Scientist: The target is the fructose-specific IIA component of a PTS system from Lachnospiraceae, possibly a single domain of it.

Target sequence: MELMNEGLVVLDLEAGSKEEVVEKIAGVMDKQGRLEDKEGYVADVLKREEGAPTSIGFLIATPHAKSVHVKEPSLAFARLLEPVQWADEKVQIVFQIAVPDPGQGEKHLEILAKISRKIIHDDFREGLQRATDEKEVLELVL

Starting minibinder: NKKDELYVKFLKKVFNIFKEEILESDDKALINLIVKLFKILVEDLKKETKDPEAISIFESLLDELEKIEKKKIKNL

In silico complex, binder last:
Amino acid sequence: MELMNEGLVVLDLEAGSKEEVVEKIAGVMDKQGRLEDKEGYVADVLKREEGAPTSIGFLIATPHAKSVHVKEPSLAFARLLEPVQWADEKVQIVFQIAVPDPGQGEKHLEILAKISRKIIHDDFREGLQRATDEKEVLELVL
Amino acid sequence: NKKDELYVKFLKKVFNIFKEEILESDDKALINLIVKLFKILVEDLKKETKDPEAISIFESLLDELEKIEKKKIKNL
Repeated sequence: MELMNEGLVVLDLEAGSKEEVVEKIAGVMDKQGRLEDKEGYVADVLKREEGAPTSIGFLIATPHAKSVHVKEPSLAFARLLEPVQWADEKVQIVFQIAVPDPGQGEKHLEILAKISRKIIHDDFREGLQRATDEKEVLELVL
Repeated sequence: NKKDELYVKFLKKVFNIFKEEILESDDKALINLIVKLFKILVEDLKKETKDPEAISIFESLLDELEKIEKKKIKNL
């Protein structure tokens, strides 16, 4: 199963909090057959957020979990309609990562590193903000 | 400049995420991989700036993660 497809891309997502963002993106992942237990996965992501919030600057957050509640490695993208407060900064771009546990522990870190290496480039970030359809996002990310 | 400040803030945030992953792992190979991935990111960032203070901070964060790696592995 592919890491990311058009069904895992959400443009102009409405949400008022970090928790609502994570839950709504998990709903998208669940619709794409990626989760065994959506609520369990959300709880795992939010527990992980308590340790080290994943707002990483540039209006970007990378909420993630290794979870027994995940069927397949998945990367979802959301651009929020309005920025949301996420720990000590605002976030408008969200890369949410789901990885099955156990047996694939390094996969989420490889995904995080790949995305991080793209985030440092202005044209990548600007492209995400300008994208008008899901295919444009896939072409930038993949 | 302001872009260099954003890069420093960005790398500090990624550092904290990777540090937590190291501290939570019992797998030596995974811990080594985390530090290798962070080093690659640091080397990419060093190409994006000429500011010696930003570069010094990037290198300091890598050195700190390597120290955490060594301490964690010693305690496994």

Colleague: Every structure and binding outcome we discuss is a computed prediction, with nothing measured.

Scientist: The first round makes p.Lys9His and p.Asp44Glu in the binder. Is the variant predicted to bind more tightly or more loosely?

Colleague: Much more tightly, so it becomes the parent sequence. On the binder's first helix, His9 trades lysine's salt bridge with target Glu89 for a hydrogen bond and packing. On the second, Glu44 keeps the salt bridge to target Arg117 and also packs against it, plausibly through its extra length. Either replacement could drive the gain.

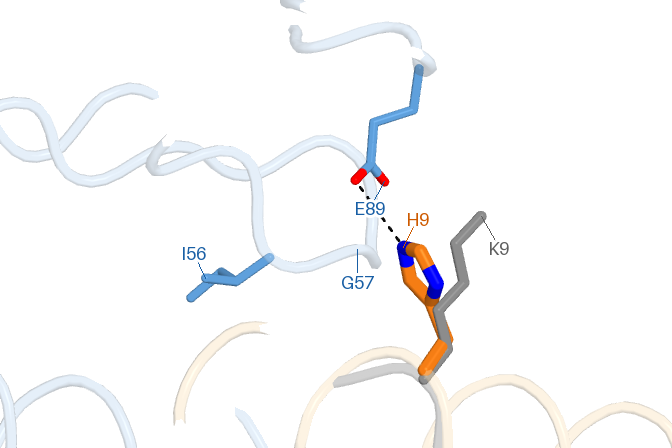
p.Lys9His near target Ile56, Gly57 and Glu89, with the old side chain gray, the new one orange and target residues blue. These views use one predicted model apiece and draw its polar contacts as dashes; the text goes by what most predictions agree on, which may be fewer bonds.

Scientist: Do p.Tyr7Leu and p.Glu48Ala together improve, impair or maintain predicted binding?

Colleague: They likely impair it severely. Leu7 still lies against target Phe58 and Ile120, but has no hydroxyl for tyrosine's hydrogen bond to the Ile120 backbone. Ala48 gives up glutamate's glancing contact with target Ile120 and His121. I suspect the hydrogen bond, though the pair isn't separated.

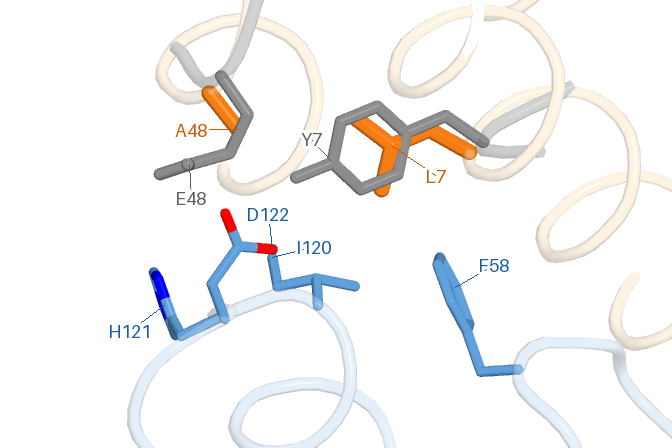
p.Tyr7Leu and p.Glu48Ala with target Phe58, Ile120, His121 and Asp122.

Scientist: How would you describe the predicted impact of p.Leu30Ile with p.Leu41Asp?

Colleague: Negative, most likely. Ile30 only grazes target Glu106 and Leu109, where leucine packed. Asp41 hydrogen-bonds to target Ser116 but loses the packing on Ser116 and Arg117, and binder Glu44 loses its salt bridge. Putting a charge where a hydrophobic side chain sat may cost more than the new bond repays.

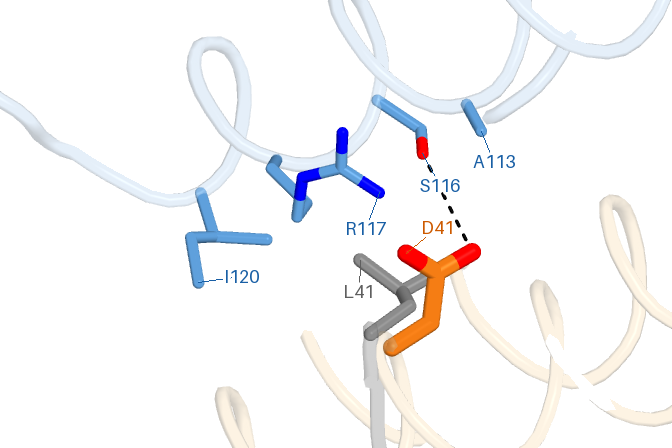
p.Leu41Asp with target Ala113, Ser116, Arg117 and Ile120.

Scientist: Is p.Leu45Phe expected to leave binding intact?

Colleague: No, it impairs predicted binding greatly, and no reliable complex emerges. Leu45, on the binder's second helix, rests against target Ile120. A rigid aromatic ring may be too bulky there.

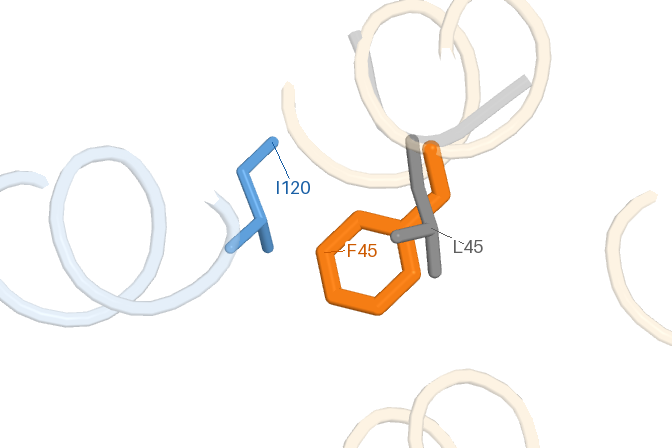
p.Leu45Phe overlaid on the parent pose, beside target Ile120.

Scientist: Is p.Lys13Glu with p.Leu37Ile harmful or helpful in the predictions?

Colleague: Harmful, apparently, and the binder docks differently. Lys13 forms salt bridges with target Asp88 and Glu89, hydrogen-bonds to the Ser55 backbone and packs on Ile56. Glu13 holds none of these, as might be expected of an acid facing acids. Residue 37 moves from target Leu109 and Ala113 to Ile56 and Ser116.

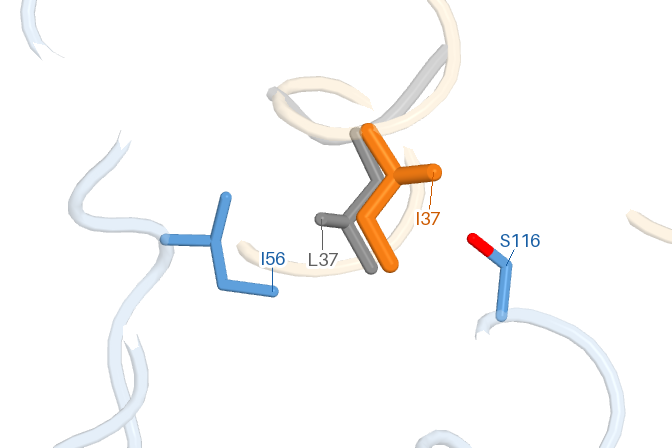
p.Leu37Ile with target Ile56 and Ser116, the two binders superposed.

Scientist: Relative to the parent sequence, does p.Lys13Phe with p.Glu21Asp give a tighter or looser modelled binder?

Colleague: Much looser, again in another pose. Phe13 cannot supply lysine's charge and finds no stable partner. Residue 21 leaves target Arg48, His108 and Leu109 and ends up against Ile120. Both rounds that remove Lys13 change the pose, suggesting it helps position the binder.

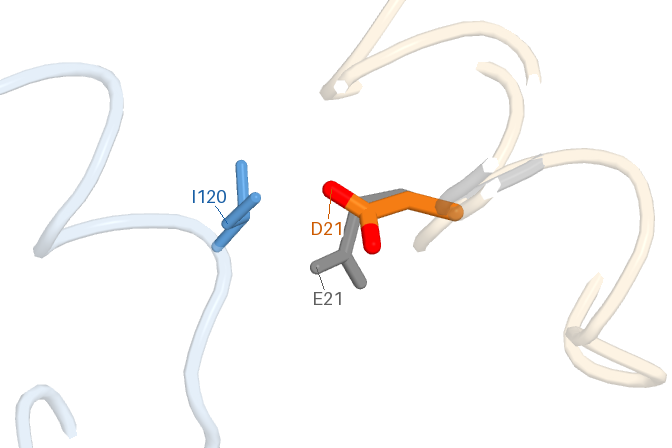
p.Glu21Asp with target Ile120, the two binders superposed.

Scientist: Estimate what p.Phe10Leu with p.Ile17Ala does to binding.

Colleague: It likely impairs it badly. Phe10 spans target Ile56, Phe58, Ser116, Ile119 and Ile120, whereas in a shifted pose Leu10 sits on Leu109 and Ala113. Ala17 loses isoleucine's contact with target Thr54, and binder Tyr7 and Lys13 lose their hydrogen bonds to the target backbone. The smaller side chains probably leave this surface underfilled.

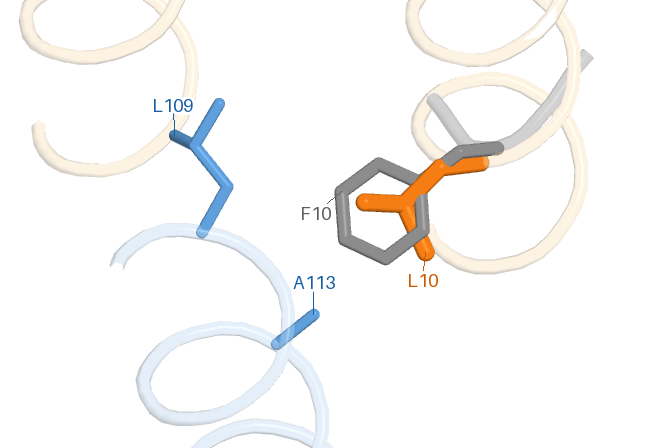
p.Phe10Leu with target Leu109 and Ala113, the two binders superposed.

Scientist: What impact is expected from p.Glu24Arg with p.Leu41Met?

Colleague: A negative one, most likely. Glu24 forms a salt bridge with target Arg48, and Arg24 brings a like charge close to it instead. Met41 keeps leucine's packing on target Ser116 and Arg117, so repulsion is the more obvious suspect.

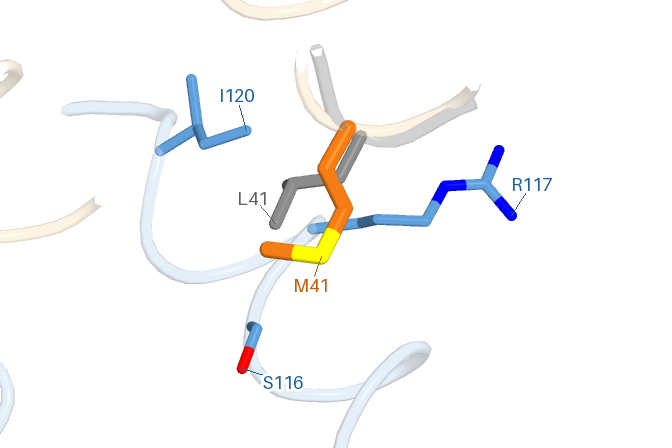
p.Leu41Met with target Ser116, Arg117 and Ile120.

Scientist: Does modelled binding stay intact with p.Glu21Ala and p.Leu41Ile?

Colleague: Yes, and it improves greatly, giving a new parent sequence. Ala21 surrenders a salt bridge to target Arg48 and a hydrogen bond to His108, and just brushes Leu109. Ile41 packs on target Ala113 and Ser116 instead of Ser116 and Arg117. Binder Ile17, Phe18 and Glu20 gain packing on target Leu112, Leu109 and Ala52, respectively. Perhaps removing the glutamate lets the first helix settle better, though Ile41 could equally be responsible.

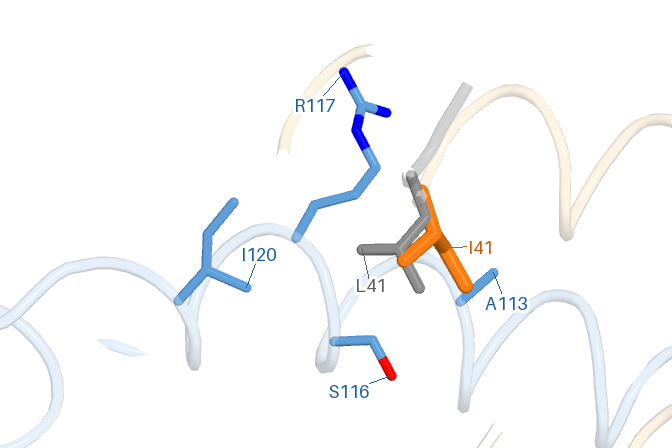
p.Leu41Ile with target Ala113, Ser116, Arg117 and Ile120.

Scientist: Is p.Leu30Ile on its own predicted to harm or help?

Colleague: To help, apparently, and it is carried forward. Leucine packs on target Gly105 and Glu106, isoleucine only on Glu106, while binder Lys13 gains packing on target Ser55. These contacts don't readily explain the gain. The result points to Asp41 as the problem in the earlier pairing, although the parent sequence has since changed.

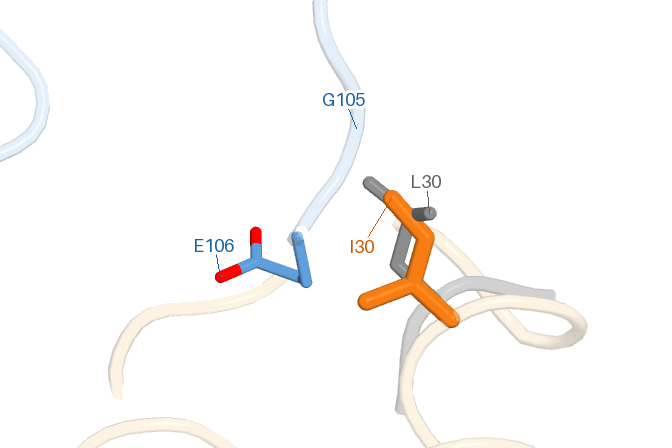
p.Leu30Ile with target Gly105 and Glu106.

Scientist: Is the p.Ile30Phe and p.Ile34Val variant tighter or looser by prediction?

Colleague: Far looser. Phe30 reaches target Leu109 as well as Glu106, while Val34 loses isoleucine's contact with Leu109. Farther away, binder His9 and Ile41 lose packing on target Glu89 and Ser116. The ring may disturb how the binder sits, but the two effects can't be told apart.

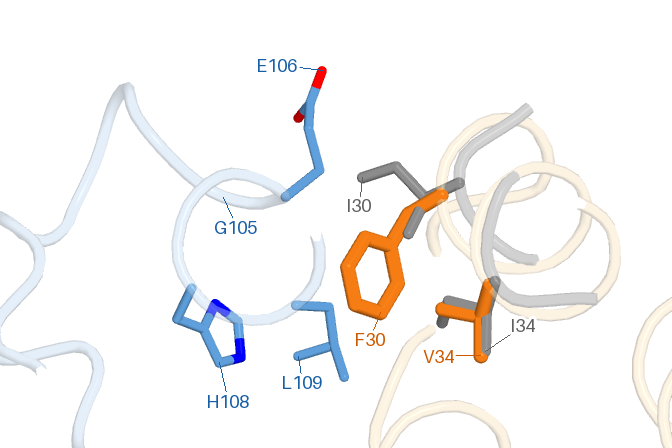
p.Ile30Phe and p.Ile34Val with target Gly105, Glu106, His108 and Leu109.

Scientist: Would p.His9Lys with p.Glu48Gln improve, impair or maintain computed binding?

Colleague: Likely impair it heavily, leaving no trustworthy pose. The pair removes the histidine that hydrogen-bonds to and packs on target Glu89, and neutralizes a glutamate at the edge of target Ile120 and His121. The starting design docks with Lys9, so that reversal alone may not explain the result.

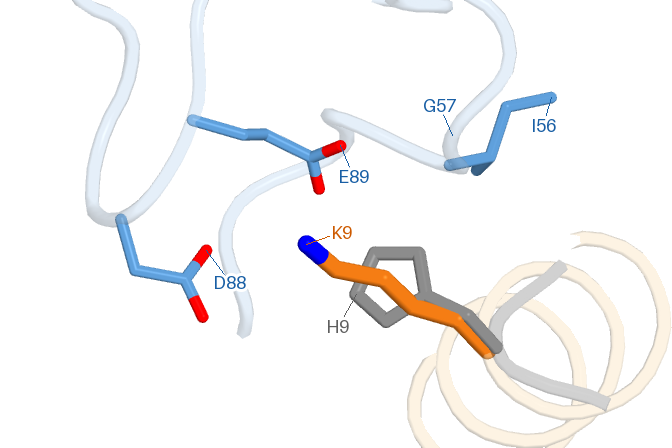
p.His9Lys with target Ile56, Gly57, Asp88 and Glu89.

Scientist: How would you describe the expected effect of p.Phe10Ser with p.Lys13His?

Colleague: Strongly negative, most likely, and the placement becomes uncertain. Serine is too small and polar to cover the hydrophobic patch under binder Phe10. Histidine is shorter than lysine and mostly uncharged, so it is probably a poor partner for target Asp88 and Glu89.

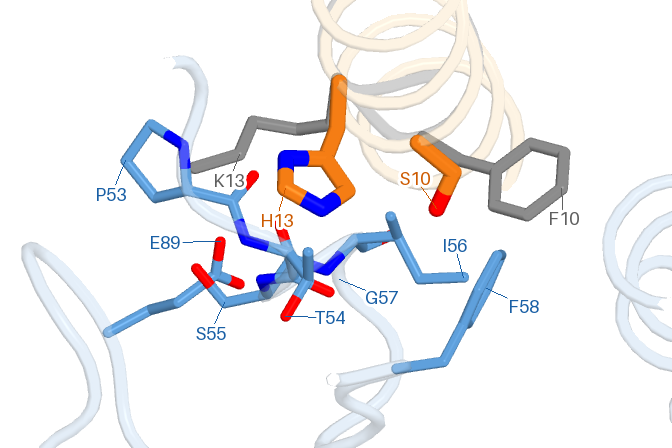
p.Phe10Ser and p.Lys13His overlaid on the parent pose, near target residues Pro53 to Phe58 and Glu89.

Scientist: Do p.Leu6Val and p.Ile17Gln leave predicted binding intact?

Colleague: No, they impair it severely, with no convincing docked structure. Leu6 lies on target Phe58, and Ile17 on Thr54 and Leu112. Valine has less reach and glutamine is polar, so either could spoil the first helix's hydrophobic face.

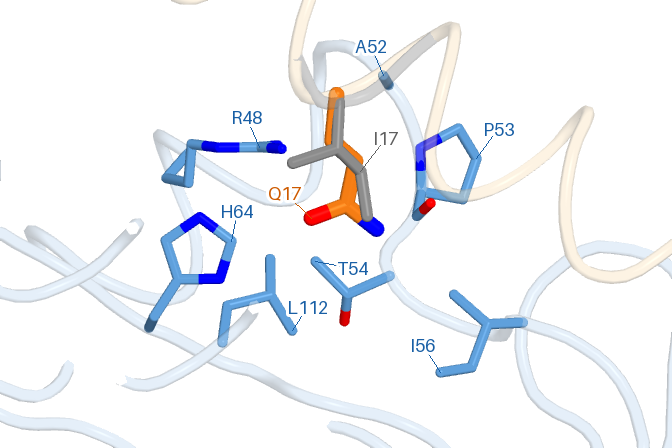
p.Ile17Gln overlaid on the parent pose, near target Thr54, Ile56, His64 and Leu112.

Scientist: Is p.Leu6Asn harmful or helpful to modelled binding?

Colleague: Very harmful, apparently. Asn6 still touches target Phe58, while binder Lys13 loses its packing on target Ser55. Touching evidently isn't enough: an amide probably suits that ring less well than leucine does, and asparagine is also a poorer helix former.

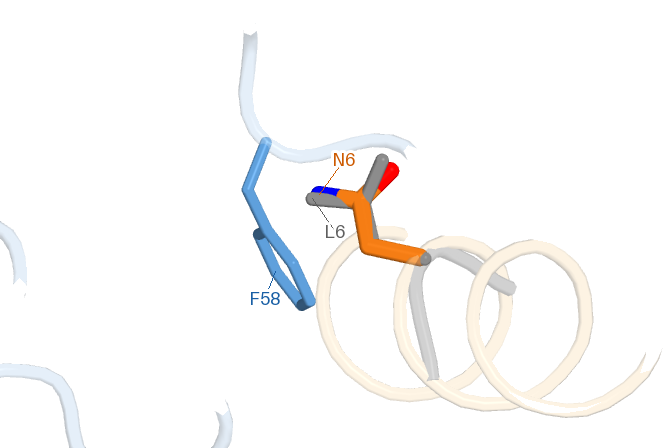
p.Leu6Asn beside target Phe58.

Scientist: Compared with the parent sequence, is p.Ile17Leu expected to be tighter or looser?

Colleague: Much looser. Leu17 keeps target Thr54 but loses Leu112, and binder Lys13 loses contacts with target Ser55 and its salt bridge to Asp88. Binder Phe18 picks up target Ala113, seemingly too little to compensate. The two side chains are isomers, so the position of the branch appears to matter.

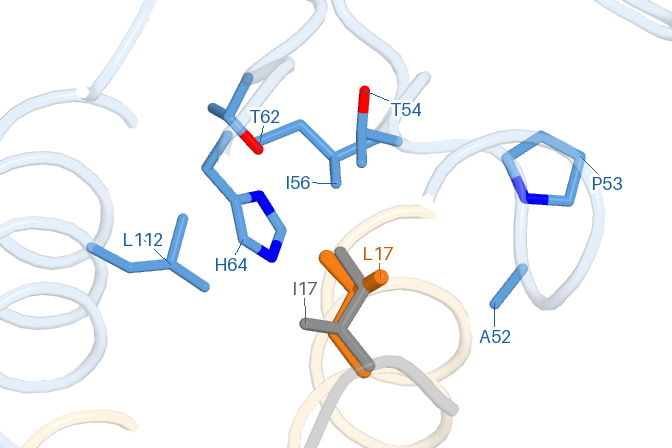
p.Ile17Leu with target Thr54, Ile56, Thr62, His64 and Leu112.

Scientist: Estimate whether p.Ile17Arg improves, impairs or maintains binding.

Colleague: It likely impairs it greatly, and no dependable pose results. A long, charged side chain replaces the compact one between target Thr54 and Leu112, near Arg48. With the alanine, glutamine and leucine variants also faring poorly, I infer that the site needs isoleucine's shape as well as its hydrophobicity.

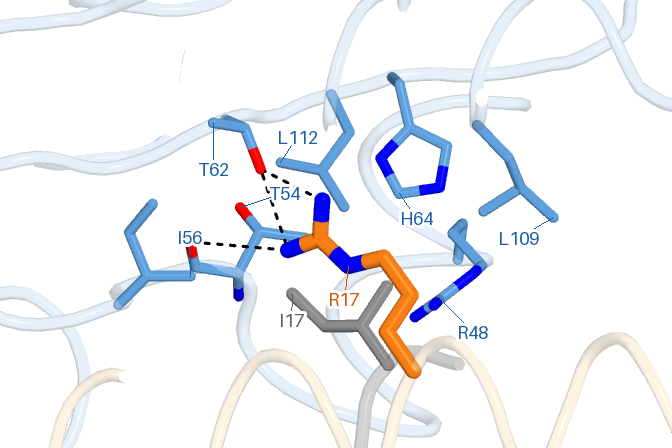
p.Ile17Arg with target Arg48, Thr54, Ile56, His64 and Leu112.

Scientist: What is the predicted impact of p.Glu20Tyr with p.Ile34Ala?

Colleague: Positive, most likely, and both are kept. Tyr20 gives up glutamate's salt bridge to target Arg48 and hydrogen bond to the Ala52 backbone, and packs across Arg48, Gly51 and Ala52. A flat ring can suit an arginine and the exposed backbone around a glycine. Ala34 only skims target Leu109, where isoleucine packed, and binder Glu24 gains a salt bridge to target Lys66. Neither replacement can be credited alone.

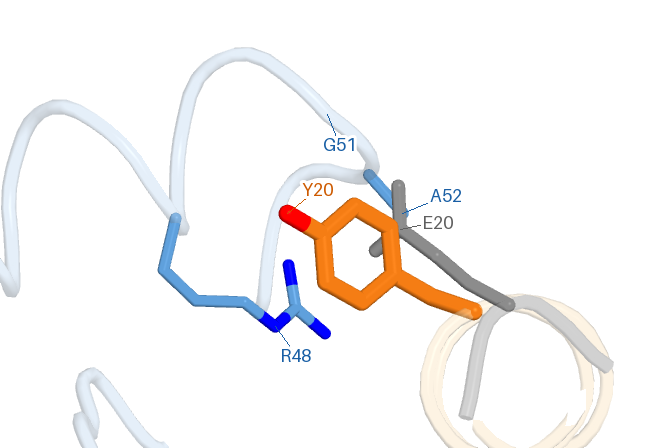
p.Glu20Tyr with target Arg48, Gly51 and Ala52.

Scientist: Which design is best overall?

Colleague: That one, which is predicted to bind far better than the start and has a confidently modelled interface. It carries p.Lys9His, p.Glu20Tyr, p.Glu21Ala, p.Leu30Ile, p.Ile34Ala, p.Leu41Ile and p.Asp44Glu.

Its sequence: NKKDELYVHFLKKVFNIFKYAILESDDKAIINLAVKLFKIIVEELKKETKDPEAISIFESLLDELEKIEKKKIKNL

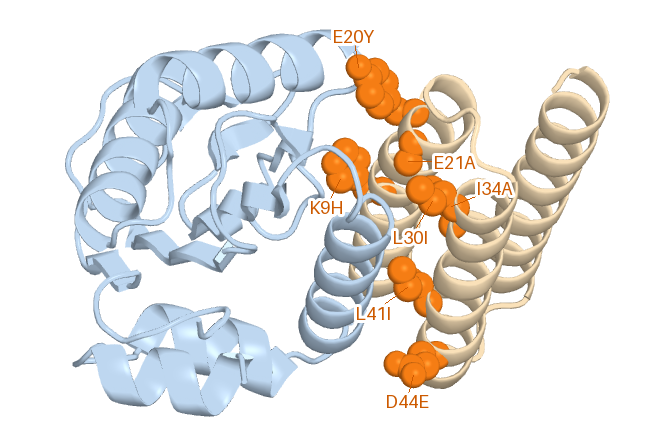
The whole final complex, with the target pale blue, the binder pale orange and side chains that differ from the start as orange spheres.

Scientist: So what does this target want from a binder?

Colleague: The predictions favor a well-fitted hydrophobic face on the first helix: Leu6 and Tyr7 on target Phe58, Phe10 across the patch from Ile56 to Ile120, and Ile17 against Thr54. On the second helix, they favor aliphatic side chains, with isoleucine at 30, Leu37 and Ile41 along the target helix bearing Leu109, Ala113 and Ser116, and Leu45 on Ile120.

Around that core, they favor binder Lys13 facing target Asp88 and Glu89, His9 on Glu89, Glu44 on Arg117, an acid at 24 near Arg48 and Lys66, and Tyr7's hydrogen bond to the Ile120 backbone. Tyrosine at 20 and alanine at 21 and 34 suit the best design, though each arrives in a pair, and they suggest some salt bridges are expendable.

The predictions argue against polar or smaller side chains at binder positions 6 and 10, any of the tested substitutes for Ile17, and an aromatic ring at 45. With less certainty, since the evidence comes from pairs, avoid a ring at 30, an acid at 41, and charge reversals at 13 and 24 that bring like charges together.